# Fitting an antibody to a YdhG-like protein

This site on a YdhG-like domain-containing protein posed a mixed chemical problem: a tryptophan lay among loops and charged side chains. A binder covering such a surface has to shield nonpolar atoms from water while compensating any polar groups it buries. All structures and binding effects described here were computed rather than measured.

Target sequence: MPAAFKDAAVQAVFDQYEADVRDKLLSLRDLIFDQAALIPSVGPLSESLKWGQPAYHPVANRIGTTVRLDAIPGSGGAVALYVPCSTTLISDILTRYPDVFDSQGKRALVFAPDTPIPESELRHGIAMALTYHRRNVL

Starting antibody Fv: VH: EVQLVESGGGLVQPGGSLRLSCAASGYTFGYYIIHWVRQAPGKGLEWVGYNVPSKNYANYNEKFKGRFTISSDKSKNTAYLQMNSLRAEDTAVYYCSRTEGGGILAYWGQGTLVTVSS VL: DIQMTQSPSSLSASVGDRVTITCRASQAIDIAVAWYQQKPGKAPKLLIYSASNLYTGVPSRFSGSGSGTDFTLTISSLQPEDFATYYCQEDYDDTLTFGQGTKVEIK

Predicted starting complex, target first:
Amino acid sequence: MPAAFKDAAVQAVFDQYEADVRDKLLSLRDLIFDQAALIPSVGPLSESLKWGQPAYHPVANRIGTTVRLDAIPGSGGAVALYVPCSTTLISDILTRYPDVFDSQGKRALVFAPDTPIPESELRHGIAMALTYHRRNVL
Amino acid sequence: EVQLVESGGGLVQPGGSLRLSCAASGYTFGYYIIHWVRQAPGKGLEWVGYNVPSKNYANYNEKFKGRFTISSDKSKNTAYLQMNSLRAEDTAVYYCSRTEGGGILAYWGQGTLVTVSS
Amino acid sequence: DIQMTQSPSSLSASVGDRVTITCRASQAIDIAVAWYQQKPGKAPKLLIYSASNLYTGVPSRFSGSGSGTDFTLTISSLQPEDFATYYCQEDYDDTLTFGQGTKVEIK
Repeated sequence: MPAAFKDAAVQAVFDQYEADVRDKLLSLRDLIFDQAALIPSVGPLSESLKWGQPAYHPVANRIGTTVRLDAIPGSGGAVALYVPCSTTLISDILTRYPDVFDSQGKRALVFAPDTPIPESELRHGIAMALTYHRRNVL
Repeated sequence: EVQLVESGGGLVQPGGSLRLSCAASGYTFGYYIIHWVRQAPGKGLEWVGYNVPSKNYANYNEKFKGRFTISSDKSKNTAYLQMNSLRAEDTAVYYCSRTEGGGILAYWGQGTLVTVSS
Repeated sequence: DIQMTQSPSSLSASVGDRVTITCRASQAIDIAVAWYQQKPGKAPKLLIYSASNLYTGVPSRFSGSGSGTDFTLTISSLQPEDFATYYCQEDYDDTLTFGQGTKVEIK
């Protein structure tokens, strides 16, 4: 069951995406909540807007980092999963899965409009983000 | 070349209203968010808020919520700061700034002076 | 809200001096800090972003360091054009907070 929206502003942003972009971003949102539910130390997620983008992080401090979702302007319907550029997350994920993802610098995994999401590998990448500050303890 | 030009500053009485404009050029306006930052005479920088032109979304320093509204018009490549119920302490130079990402304020206008005085 | 406390509030220095300005965040903010220079009557200029990354066109005598709560801007050899006010700024959450500024004056 998809997680209900608790933040009206986040829901409004999702409602404004073009349908195919919205569907893909909703599937990414589902993966984020699914991974949080599978990892007890992550606990509940905060869902809010940051810089106008749906943003997700563990409510508890010093567990993980913020994951943001958005469409890429001017791309013809590509979407991205963003992490803070100050992390090693993009590099770590690309090292673990060297031929699976497209990326934008240190800050994004990119999903072209006609490309299936590599769900198994992405679930692990999301888990890495949600436990980022605990990665050496786990 | 990225350019931001603020306008609309001037003298206004307490309780009055004023709308500032930030005309942007040299980039695709809808691709970047616009921040407003003010500086009272002899004082430091104070963040006012931002607008996301592509999403009709804004967020504010809590201090200004209810009195200030930040918006934009993509067809005019212009951001706006609407200020209502102005007070003497709102006297400042008001800058607009475009980000390199998030709150990293790489491009600034020259500022426009707002003076709130009886 | 996150507060940013700069120190010192002002300093006097001579050309050629090494200058260090610090900024402390009221909570851990990873490396979400930028540094700006402002001269009288002018808009601020970005110097450093993400605590340590030098912005394009900024002289290499400027450097930044720190993570968590404590951040430093260093000018390795002060030049005449470096007499200005310097601000740190956080963008960790969906808001921005500037430090109160540090005025660097000629001795």

Antibody residues are labelled heavy or light, and all others belong to the target. Numbering runs sequentially along each chain. Each candidate was made from, and compared with, the best design so far, called the parent.

## 1. Heavy K55->R

Heavy K55, in CDR-H2, formed a salt bridge with target D70 and a hydrogen bond to the G52 backbone. Arginine left predicted binding about the same, and the parent was kept. Both interactions survived, while the new side chain reached V13 and light S50 met S86. Either positive residue apparently served here.

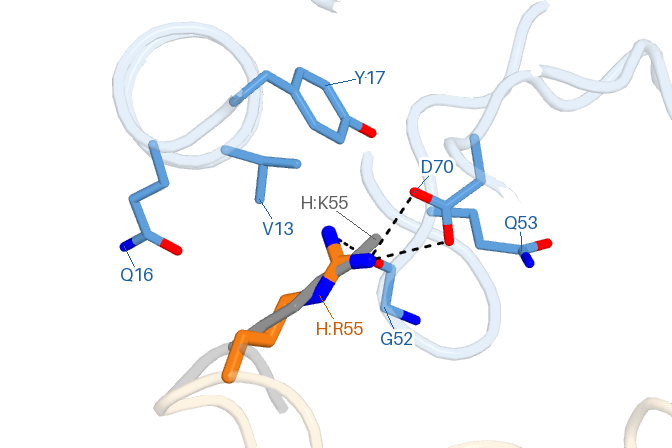
Heavy K55->R near target V13, G52 and D70, with the old side chain gray, the new one orange and target residues blue. These views use one predicted model apiece and draw its polar contacts as dashes; the description keeps to bonds found in a majority of the models.

## 2. Heavy H35->S + heavy Y57->S

Heavy H35, in CDR-H1, grazed target W51, while heavy Y57, in CDR-H2, lay against L49 and G52. The candidate was far less likely to bind, by the model, and was dropped. It could not be placed reliably on the target. Replacing two rings with small serines probably removed supporting surface, though neither mutation was tested alone.

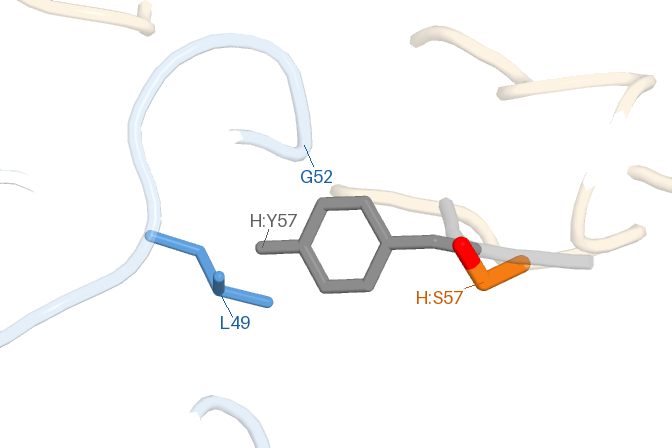
Heavy Y57->S beside target L49 and G52, with the candidate overlaid on the parent's pose.

## 3. Heavy Y31->I + heavy G103->D

Heavy Y31, in CDR-H1, rested on target P73, and heavy G103, in CDR-H3, just reached W51. The pair was computed to be roughly neutral and was not retained. Isoleucine still covered P73 and aspartate leaned on W51, while backbone hydrogen bonds to R107 and K50 appeared elsewhere. Extra contacts evidently did not guarantee a predicted gain.

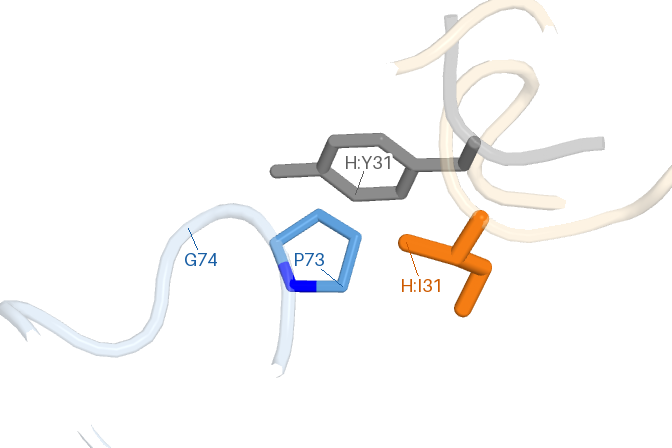
Heavy Y31->I beside target P73 and G74.

## 4. Heavy G102->D

Heavy G102, in CDR-H3, had only a glancing contact with target W51. With aspartate there, the antibody was predicted to bind more tightly and became the parent. The new carboxylate formed a salt bridge with R68, and the backbone of light D91 gained a hydrogen bond to K50. Supplying a negative partner for the arginine, which glycine could not do, was the likely benefit.

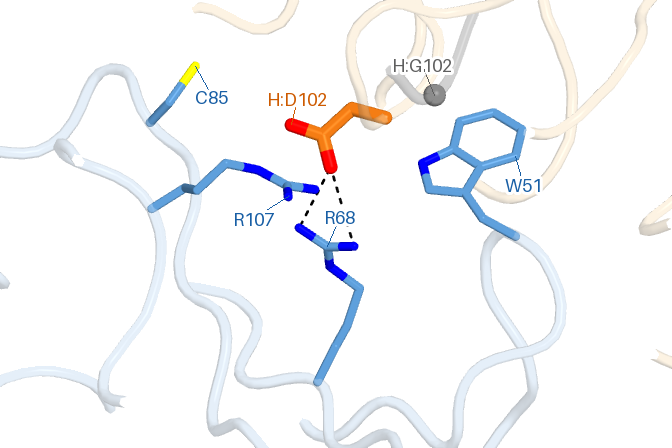
Heavy G102->D among target W51, R68, C85 and R107.

## 5. Heavy G103->S

The neighboring heavy G103 still skimmed target W51. Serine made no appreciable difference to predicted binding, so glycine stayed. The contact remained marginal, suggesting that a small polar side chain had room here but little to do.

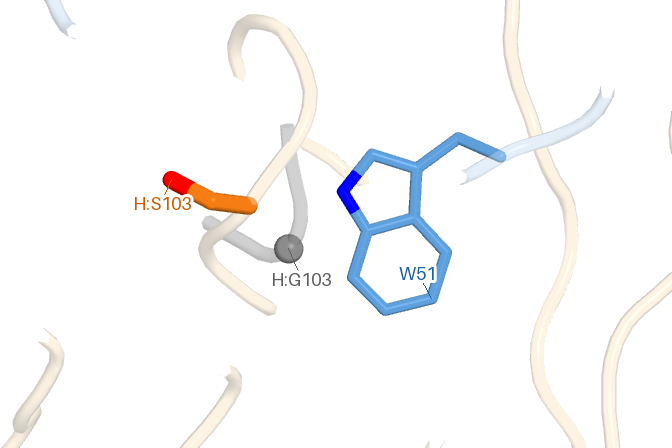
Heavy G103->S next to target W51.

## 6. Heavy G101->P + light I31->K

Heavy G101, in CDR-H3, brushed target R107, as light I31, in CDR-L1, did S86. Together the mutations were computed to be favorable, and both were carried forward. Proline now sat against R107 and lysine against S86. Fuller contact may have helped, and proline may have reduced the cost of ordering a flexible loop, but their contributions could not be separated.

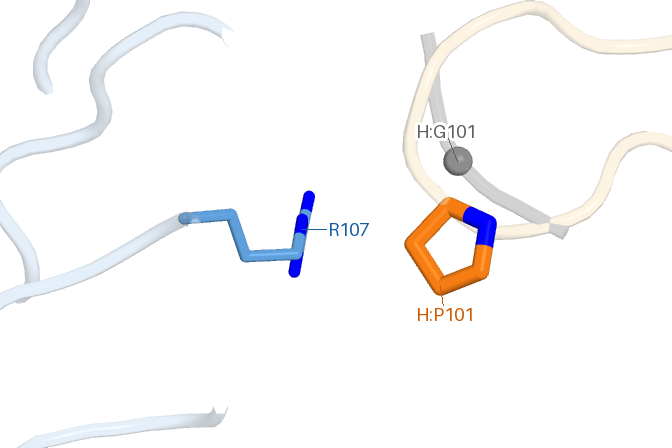
Heavy G101->P beside target R107.

## 7. Heavy Y50->V + heavy G103->A

Heavy Y50, in CDR-H2, both pressed against target W51 and hydrogen-bonded to its backbone; heavy G103 hardly reached that residue. Binding was predicted to be much weaker, and the parent stood. Valine still touched W51 but lacked the hydrogen bond, while alanine made no lasting contact. Heavy V52 and heavy Y57 also met W51, without making up the loss. Since heavy position 103 had tolerated other substitutions, suspicion fell mainly on removing the tyrosine.

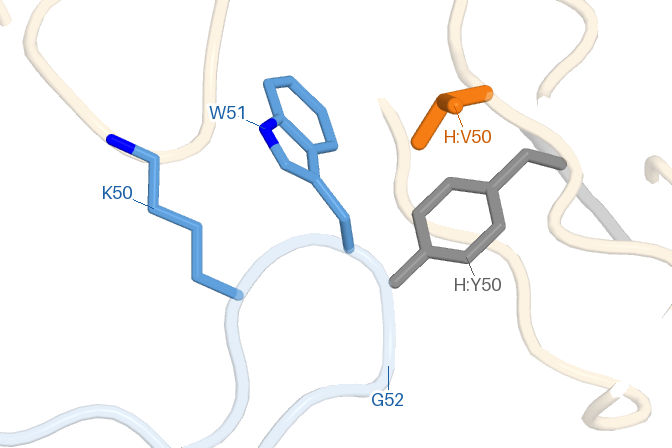
Heavy Y50->V near target K50, W51 and G52.

## 8. Heavy Y50->Q

Here heavy Y50, with its ring against target W51 and its hydrogen bond to the backbone, was changed alone. By the model, the glutamine candidate was far less likely to bind, and it was discarded. No dependable binding geometry emerged. Glutamine can form hydrogen bonds, so the position seemed to need tyrosine's shape and reach as well.

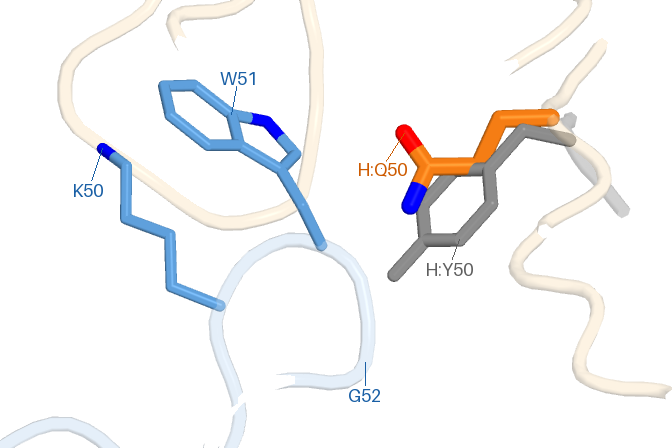
Heavy Y50->Q with target K50, W51 and G52.

## 9. Heavy G30->S + heavy Y31->D

In CDR-H1, heavy G30 had no persistent target contact, whereas heavy Y31 covered P73 and G74. This candidate was predicted to bind more weakly and was set aside. Serine found no partner, and aspartate only grazed P73. Given the earlier tolerance of isoleucine, this patch probably preferred a nonpolar surface to a short, charged side chain, although the serine might also have contributed.

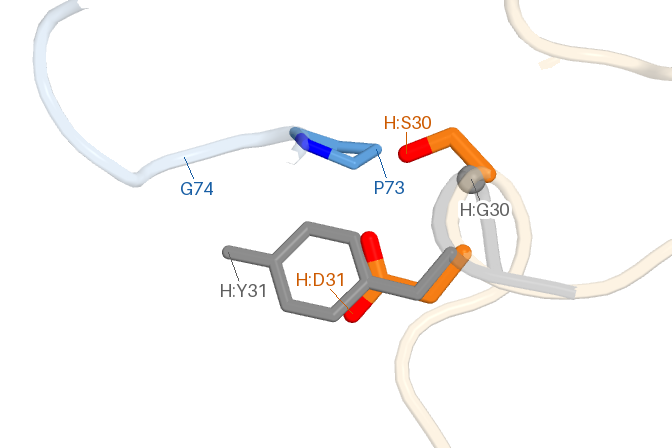
Heavy G30->S + heavy Y31->D near target P73 and G74.

## 10. Heavy Y50->D

In the parent, heavy Y50 still engaged target W51 through packing and a hydrogen bond. Aspartate was computed to be strongly unfavorable, so tyrosine remained. The modelled complex was too uncertain to supply contacts. Nonpolar, neutral polar and acidic replacements had now all appeared in much poorer candidates, consistent with a need for ring and hydroxyl together.

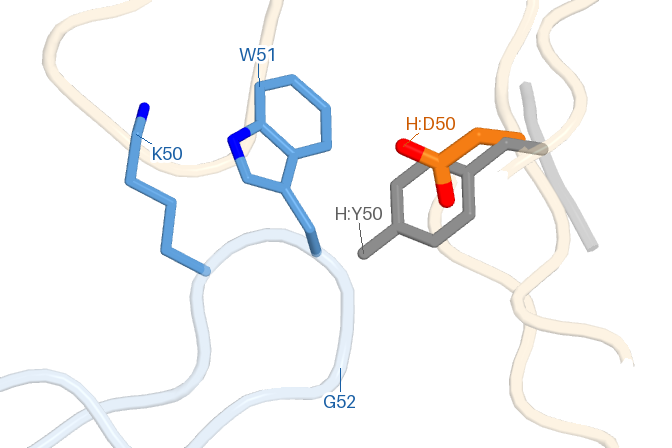
Heavy Y50->D with target K50, W51 and G52.

## 11. Heavy T99->D + light D91->N

Heavy T99, in CDR-H3, lacked a stable target contact, and light D91, in CDR-L3, lay at the fringe of W51. The resulting antibody was more likely to bind, by the model, and became the parent. The new aspartate only brushed W51, and the asparagine had no regular partner. Nearby, however, light D93 settled against K50 and light D94 against W51. The mutated residues' own contacts did not explain the gain; an indirect adjustment of the loops was one possibility.

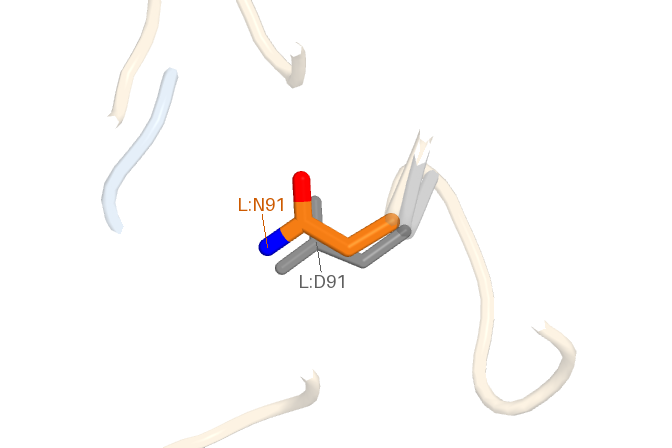
Light D91->N, with the previous parent overlaid on the new pose and no target residue close enough to draw.

## 12. Heavy P101->E

Heavy P101 rested against target R107. Predicted binding was essentially unchanged with glutamate, and proline was kept. The new side chain contacted C85 and R107 and formed a salt bridge with the latter. That attraction may have been offset by the costs of stripping water from a charge and loosening the loop.

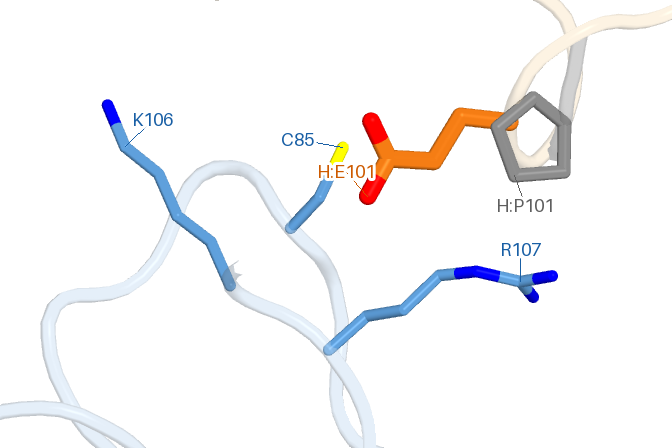
Heavy P101->E near target C85, K106 and R107.

## 13. Heavy Y57->T + light L96->F

Heavy Y57 covered target L49 and G52, while light L96, in CDR-L3, made slight contact with W51. The candidate was predicted to bind far more weakly and went no further. Phenylalanine lay against W51, but threonine held no contact, and heavy H35 and light D94 both lost their packing with W51. Losing the tyrosine, as in candidate 2, was a plausible cause, as was crowding by the larger light-chain residue.

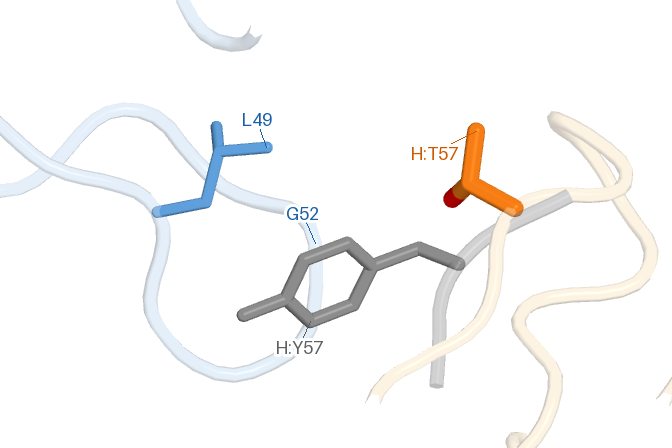
Heavy Y57->T beside target L49 and G52.

## 14. Heavy I33->T

Heavy I33, in CDR-H1, was another side chain lining target W51. The mutation was computed to be about neutral, leaving the parent in place. Threonine made no sustained contact, which suggested that this part of the lining mattered less than heavy Y50.

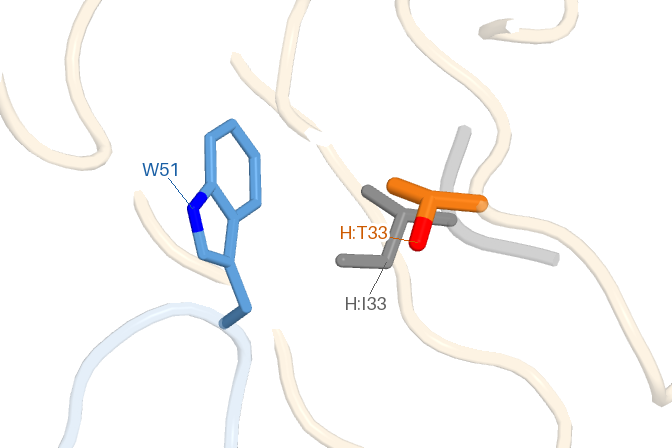
Heavy I33->T next to target W51.

## 15. Light A32->N

Light A32, in CDR-L1, sat just within reach of target S86. Asparagine was computed to be unfavorable, and alanine stayed. A hydrogen bond to S86 formed, but heavy H35 lost its packing with W51, and light D93 lost both packing and its salt bridge with K50. Accommodating the larger side chain probably shifted the interface, costing more than the new bond returned.

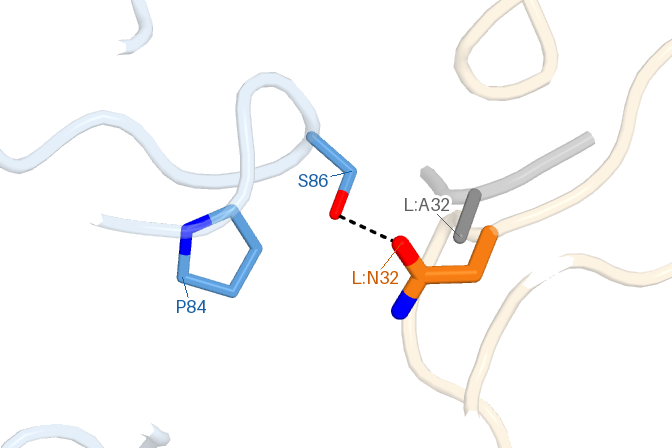
Light A32->N near target P84 and S86.

## What this target wanted from a binder

The best design was candidate 11, predicted to bind far more tightly than the starting antibody. It carried heavy T99->D + heavy G101->P + heavy G102->D + light I31->K + light D91->N, and its interface was modelled with confidence.

Final sequence: VH: EVQLVESGGGLVQPGGSLRLSCAASGYTFGYYIIHWVRQAPGKGLEWVGYNVPSKNYANYNEKFKGRFTISSDKSKNTAYLQMNSLRAEDTAVYYCSRDEPDGILAYWGQGTLVTVSS VL: DIQMTQSPSSLSASVGDRVTITCRASQAIDKAVAWYQQKPGKAPKLLIYSASNLYTGVPSRFSGSGSGTDFTLTISSLQPEDFATYYCQENYDDTLTFGQGTKVEIK

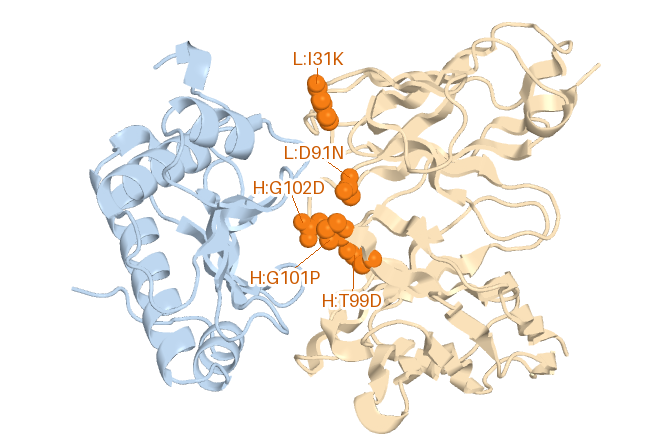
The final complex, with the target pale blue, the antibody pale orange and side chains that differ from the start as orange spheres.

The predictions favored enclosing target W51 and pairing the charges around it. Tyrosine at heavy 50 provided both packing and a hydrogen bond to the target backbone, with heavy H35, light D94 and the more replaceable heavy I33 alongside. Paired mutations also pointed, less directly, to an aromatic residue at heavy 57 over L49 and G52, and a sizeable nonpolar surface at heavy 31 over P73.

Aspartate at heavy 102 was the only gain isolated by a single mutation, and it ultimately bridged both R68 and R107. Light D93 paired with K50, either lysine or arginine at heavy 55 suited D70, and proline or glutamate at heavy 101 served against R107.

The predictions argued against replacing heavy Y50 or enlarging light A32 to asparagine and, more tentatively, against shrinking heavy Y57 or placing an acid at heavy 31. They did not favor adding a contact at the expense of the existing ones around W51 and K50.